# Fitting a minibinder to a surface of MepM

How should a small protein meet a surface where greasy side chains lie among arginines? Nonpolar groups favor burial away from water, while charged groups need water or a polar partner, and a binder has to accommodate both. That was the problem posed by our target, the murein DD-endopeptidase MepM/murein hydrolase activator NlpD from Streptosporangiaceae.

The target sequence was: MIRASLALLLALAPSPEAVTWQWPLTDHGVVRRFLPPPAPWLSGHRGVDLRASPGTAVHAAGPGTIGYADQLAGRGVVTVHHPNGLRTTYLPVLPSVRRGQHVTTGTPLGTLQSLNPPHCPQHCLHWGLLRERRYLDPLLLTGAGLVRLLPHWP

The starting design, an 88-residue minibinder, was: MTKKDIKDLIEVIQILANIYDIDYFISTPDDRKITLEDLANGTVKPDTVFVFFKKKDGGYIAYEIRFDKKLKEWIAKPSDRDPDKVLQ

All the structures and binding effects here came from computation, with nothing measured. A script chose the mutations, making each mutant from the best binder so far, which I will call the parent.

## 1. Isoleucine 15 to tryptophan

Predicted binding after changing isoleucine 15 to tryptophan was far worse than the parent's. From the binder's first helix, Ile15 had nestled against the target's Tyr68, Leu72, Val77 and Thr79. The mutant could not be placed reliably, so its contacts were unknown, but the bulky indole probably did not fit that patch.

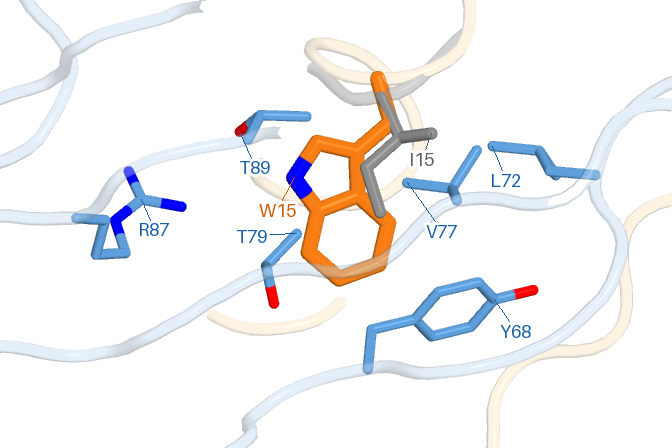
Isoleucine 15 to tryptophan, with the old side chain gray, the new one orange, and target residues, including Tyr68, Leu72, Val77 and Thr79, blue. These views use one predicted model apiece and draw its polar contacts as dashes; a bond that most other predictions lack is treated as absent in the text.

## 2. Isoleucine 22 to leucine

Changing isoleucine 22 to leucine seemed to help modelled binding greatly, and this mutant became the parent. In the loop after the first helix, isoleucine had only grazed the target, whereas leucine made a hydrogen bond through its backbone to target Arg46.

The binder's Ala17 gained a similar bond, and its Glu11 formed a salt bridge with target Arg87. Binder Asp21 moved its hydrogen bond from the target backbone at Arg46 to Gly44, while Tyr24 lost one to target Pro40. Leucine branches farther from the backbone than isoleucine, which may have let the loop settle more comfortably.

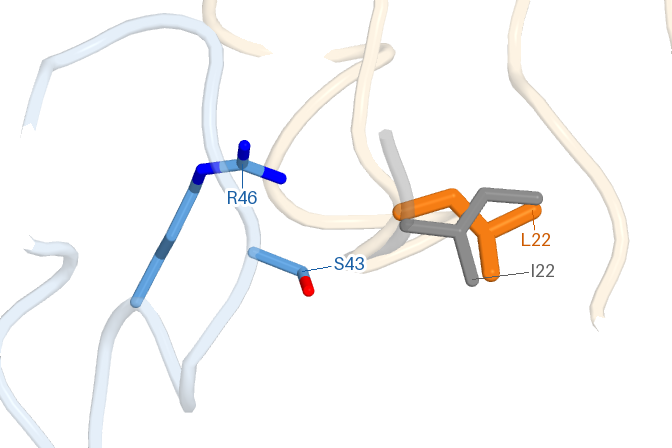
Isoleucine 22 to leucine, beside target Ser43 and Arg46.

## 3. Leucine 36 to phenylalanine

Next to the parent, the leucine 36 to phenylalanine mutant was predicted to bind equally well, and it was not kept. The ring, on the second helix, rested against target Arg133, which leucine had scarcely reached. However, binder Ala40 lost its contact with that arginine, suggesting an even trade.

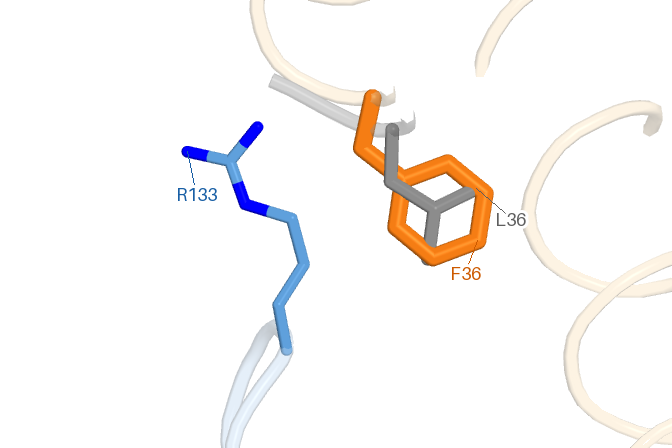
Leucine 36 to phenylalanine, beside target Arg133.

## 4. Isoleucine 19 to arginine

The calculation marked isoleucine 19 to arginine as strongly affinity-reducing. Near the end of the first helix, Ile19 had lain against the target's Leu72, Ala73, Arg75 and Leu91. Arginine hydrogen-bonded to the backbone of Leu72 and Ala73, but gave up packing against both leucines and brought positive charge close to Arg75. Those costs apparently outweighed the new bonds, and isoleucine stayed.

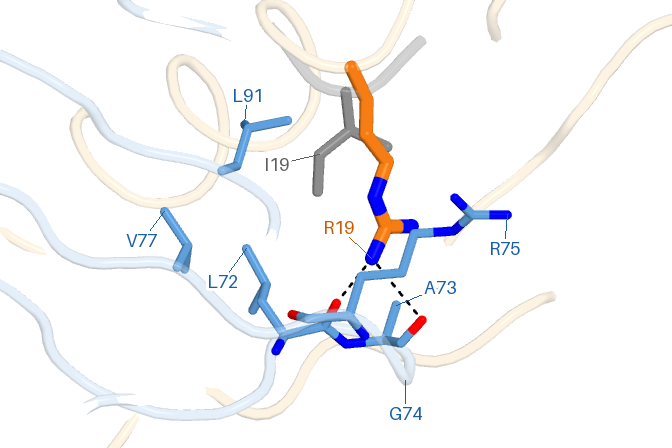
Isoleucine 19 to arginine, among target Leu72, Ala73, Arg75 and Leu91.

## 5. Aspartate 21 to glutamate and leucine 71 to lysine

With aspartate 21 changed to glutamate and leucine 71 to lysine, computed binding was better than the parent's, and both loop mutations were carried forward. Asp21 had formed salt bridges with target Arg32 and Arg46 and a hydrogen bond to the Gly44 backbone; the longer glutamate kept only the Arg32 bridge. Position 71 had no lasting target contact before or after.

Elsewhere, binder Asn18 gained packing against target Arg46 and Tyr24 recovered its bond to target Pro40, while binder Gln14 and Leu22 lost contacts. These exchanges did not clearly explain the gain, and neither mutation could be credited alone.

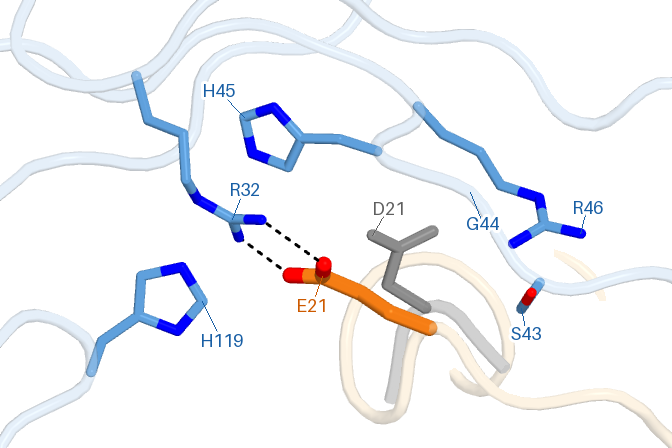
Aspartate 21 to glutamate, near target Arg32, Gly44 and Arg46.

## 6. Glutamate 21 to threonine

Changing glutamate 21 to threonine appeared to hurt predicted binding, so glutamate remained. Threonine lay against the target's Gly44, His45 and His119 and bonded to Gly44 backbone to backbone, but the salt bridge to target Arg32 disappeared. Binder Ile19 also came away from target Leu72 and Ala73. The new contacts probably could not repay the lost charge pairing and nonpolar packing.

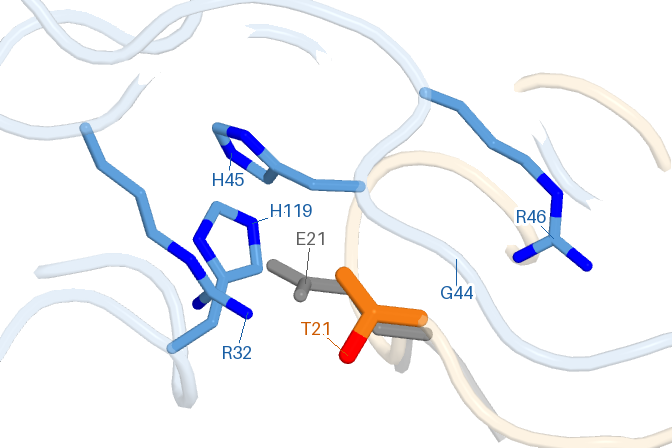
Glutamate 21 to threonine, near target Arg32, Gly44, His45 and His119.

## 7. Glutamate 11 to valine and isoleucine 19 to serine

Compared with the parent, the mutant combining glutamate 11 to valine and isoleucine 19 to serine bound worse in the model and was dropped. On the first helix, Val11 still touched target Arg87, but lacked glutamate's salt bridge to it and hydrogen bonds to target Thr79 and His81. The small, polar Ser19 contacted target Arg75 while losing Leu72, Ala73 and Leu91. Either mutation, or both, could have been responsible.

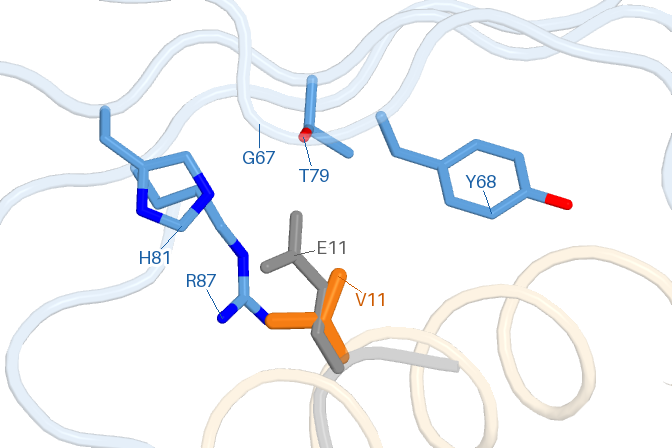
Glutamate 11 to valine, facing target Thr79, His81 and Arg87.

## 8. Aspartate 23 to serine

Aspartate 23 to serine was computed to be affinity-neutral and was not adopted. Both loop residues leaned on target Leu42 and hydrogen-bonded to the backbone of Ser43, suggesting that negative charge was dispensable here. Nearby, binder Tyr24 lost hold of target Pro40, while binder Glu21 gained a backbone bond to target Gly44.

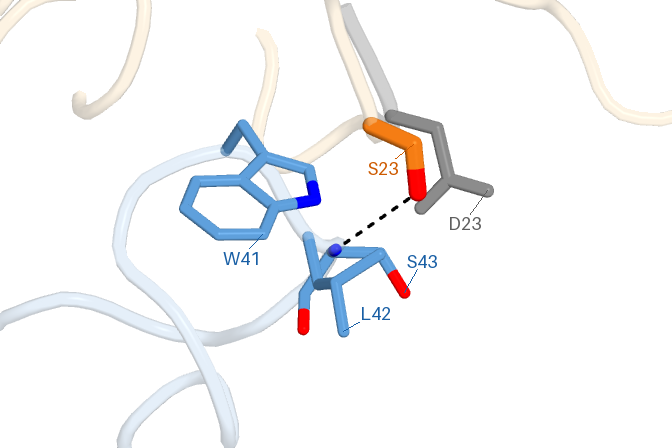
Aspartate 23 to serine, alongside target Trp41, Leu42 and Ser43.

## 9. Isoleucine 19 to glutamate

After the mutation of isoleucine 19 to glutamate, predicted binding fell below that of the parent, which was retained. Glutamate formed a salt bridge with target Arg75 and still touched Leu91, but no longer covered Leu72 or Ala73. Since both positive and negative replacements had now fared worse, the likeliest reading was that this position depended on nonpolar fit.

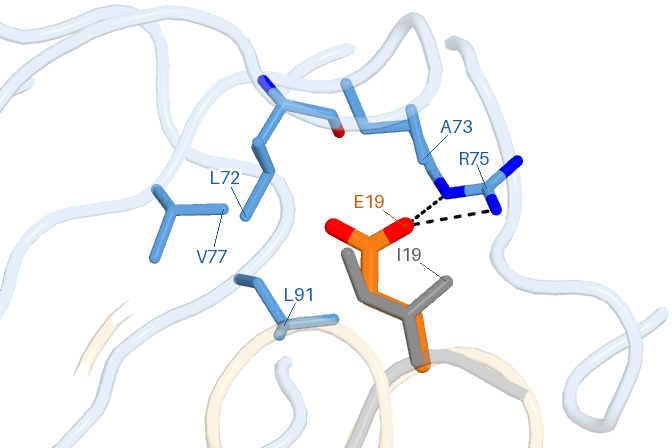
Isoleucine 19 to glutamate, among target Leu72, Ala73, Arg75 and Leu91.

## 10. Lysine 72 to glutamine

Changing lysine 72 to glutamine seemed to leave modelled binding where it was, and the parent stood. This lysine, on the binder's fourth strand, had only brushed target Arg99, and glutamine found no regular partner. The charge was probably too peripheral to matter.

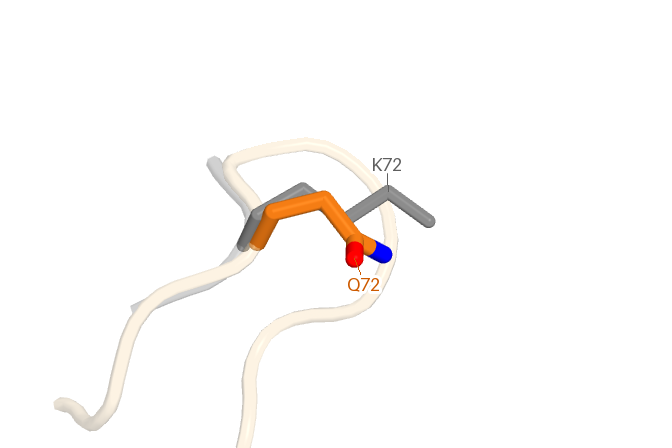
Lysine 72 to glutamine, with no target residue near enough to draw.

## 11. Asparagine 18 to glycine

Set beside the parent, the asparagine 18 to glycine mutant was expected to bind about as well, and it was not kept. From the first helix, Asn18 had touched target Arg46 and His126 and hydrogen-bonded to the histidine. Glycine retained only a glancing contact with Arg46. The lost hydrogen bond may have been worth little, since polar groups must give up water to pair with each other.

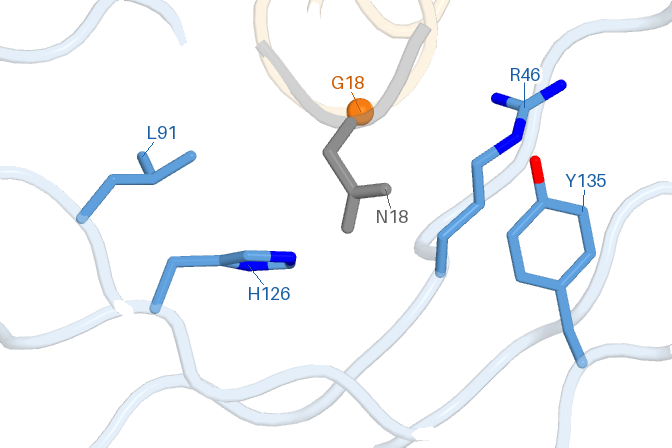
Asparagine 18 to glycine, near target Arg46 and His126.

## 12. Asparagine 18 to aspartate

The prediction for asparagine 18 to aspartate was affinity-neutral, leaving the parent in place. Aspartate stayed against target Arg46 and hydrogen-bonded to target Tyr135 instead of His126. Extra packing from the binder's Ile10, Glu11 and Val12 brought no evident benefit. Position 18 again looked tolerant.

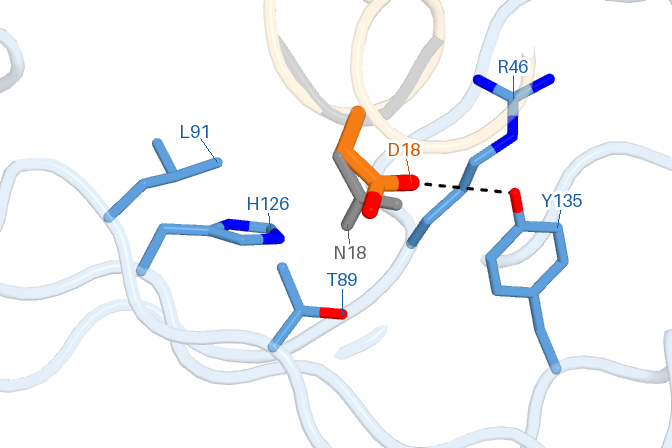
Asparagine 18 to aspartate, near target Arg46, His126 and Tyr135.

## 13. Glutamate 11 to histidine and isoleucine 15 to valine

Computed binding after changing glutamate 11 to histidine and isoleucine 15 to valine was worse than the parent's, and the pair was discarded. His11 kept a hydrogen bond to target Thr79 and touched Tyr68, but lost His81 and Arg87. The shorter Val15 reached target Leu72 and Val77, but no longer Tyr68 or Thr79. Binder Asn18 and Ile19 also shed contacts. The missing salt bridge and thinner packing were plausible causes that could not be separated.

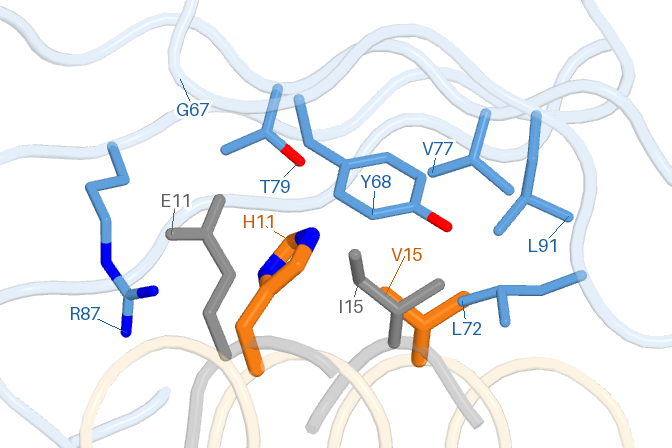
Glutamate 11 to histidine and isoleucine 15 to valine, facing target Tyr68, Leu72, Val77, Thr79 and Arg87.

## 14. Aspartate 8 to glycine and glutamate 37 to arginine

Together, aspartate 8 to glycine and glutamate 37 to arginine looked neutral for predicted binding, and neither was retained. The first helix lost its salt bridge to target Arg99, and the second its bridge to target Arg133. Compensation was possible, because binder Glu73 now paired with Arg99 and binder Lys4 no longer held a like charge near it.

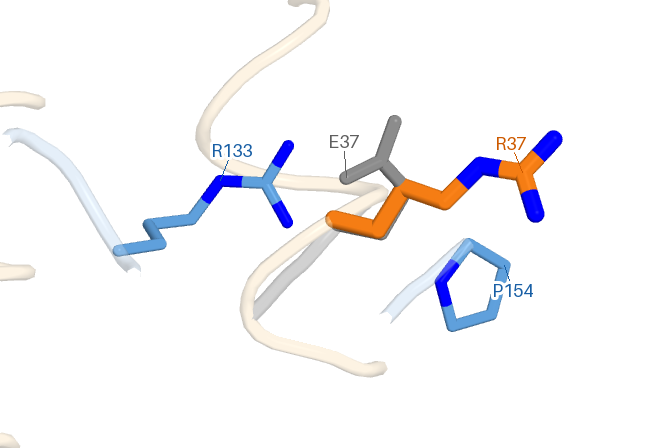
Glutamate 37 to arginine, beside target Arg133 and Pro154.

## 15. Glutamine 14 to aspartate and alanine 17 to glutamate

Relative to the parent, the mutant with glutamine 14 to aspartate and alanine 17 to glutamate bound equally well in the model and was set aside. On the first helix, Asp14 replaced a hydrogen bond to target Arg87 with a salt bridge. Glu17 added a bridge to target Arg46 and a hydrogen bond to Tyr135. The cost of dehydrating these charges, or binder Tyr24 losing target Pro40, may have cancelled any gain.

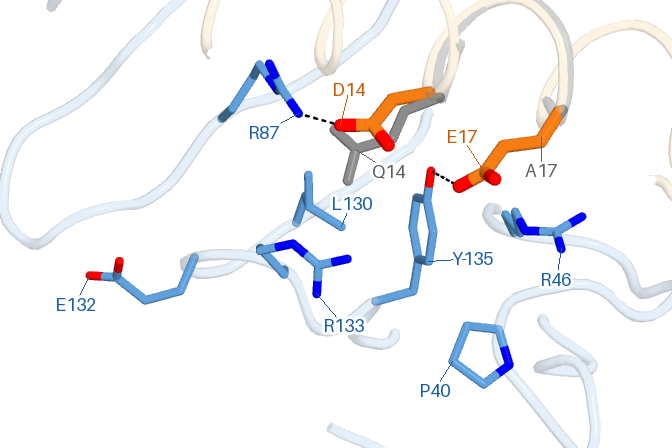
Glutamine 14 to aspartate and alanine 17 to glutamate, near target Arg46, Arg87 and Tyr135.

## 16. Asparagine 18 to glutamate and glutamate 21 to aspartate

Asparagine 18 to glutamate with glutamate 21 to aspartate was predicted to be affinity-neutral, so the parent remained. Glu18 kept a hydrogen bond to target His126 and added one to Thr89. Asp21 bridged target Arg32 and Arg46, and binder Leu22 regained its backbone bond to Arg46, while Tyr24 lost its bond to target Pro40. Either acid seemed workable at position 21, at least in this combination.

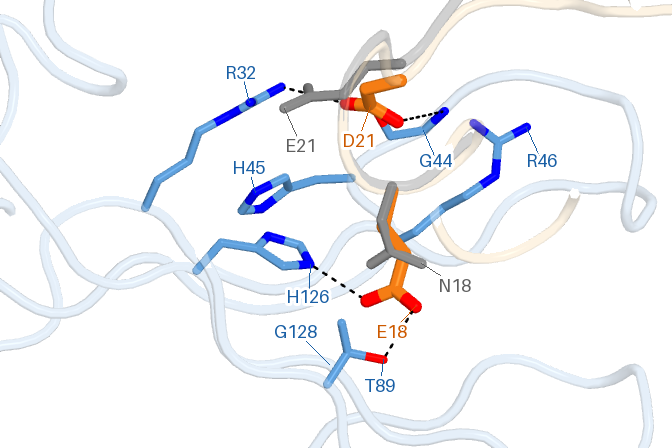
Asparagine 18 to glutamate and glutamate 21 to aspartate, near target Arg32, Arg46, Thr89 and His126.

## What this target wanted from a binder

The best design was mutant 5, carrying isoleucine 22 to leucine, aspartate 21 to glutamate and leucine 71 to lysine. It was predicted to bind far better than the start, with a confidently modelled interface.

Its sequence was: MTKKDIKDLIEVIQILANIYELDYFISTPDDRKITLEDLANGTVKPDTVFVFFKKKDGGYIAYEIRFDKKKKEWIAKPSDRDPDKVLQ

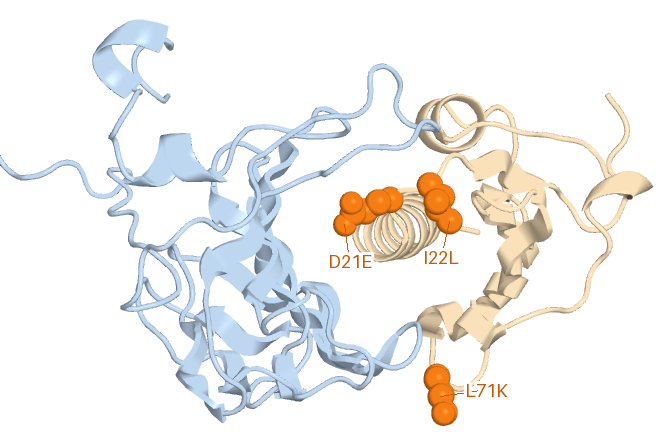
The final complex, with the target pale blue, the binder pale orange, and side chains that differ from the start as orange spheres.

The predictions favored medium-sized nonpolar side chains on the binder's first helix, with isoleucines 15 and 19 covering the patch around target Leu72. They also appeared to favor Glu11 facing the target's Thr79, His81 and Arg87, although it was never changed alone. In the following loop they preferred leucine at 22, the clearest single improvement, and an acid at 21 within reach of target Arg32.

The modelling argued against great bulk at binder position 15, either charge at 19, and threonine in place of the acid at 21. Positions 18, 23, 36 and 72 tolerated the replacements tried, and extra salt bridges from 14 and 17 brought no net gain. For all its arginines, this surface was predicted to favor a few well-placed acids around an intact nonpolar contact.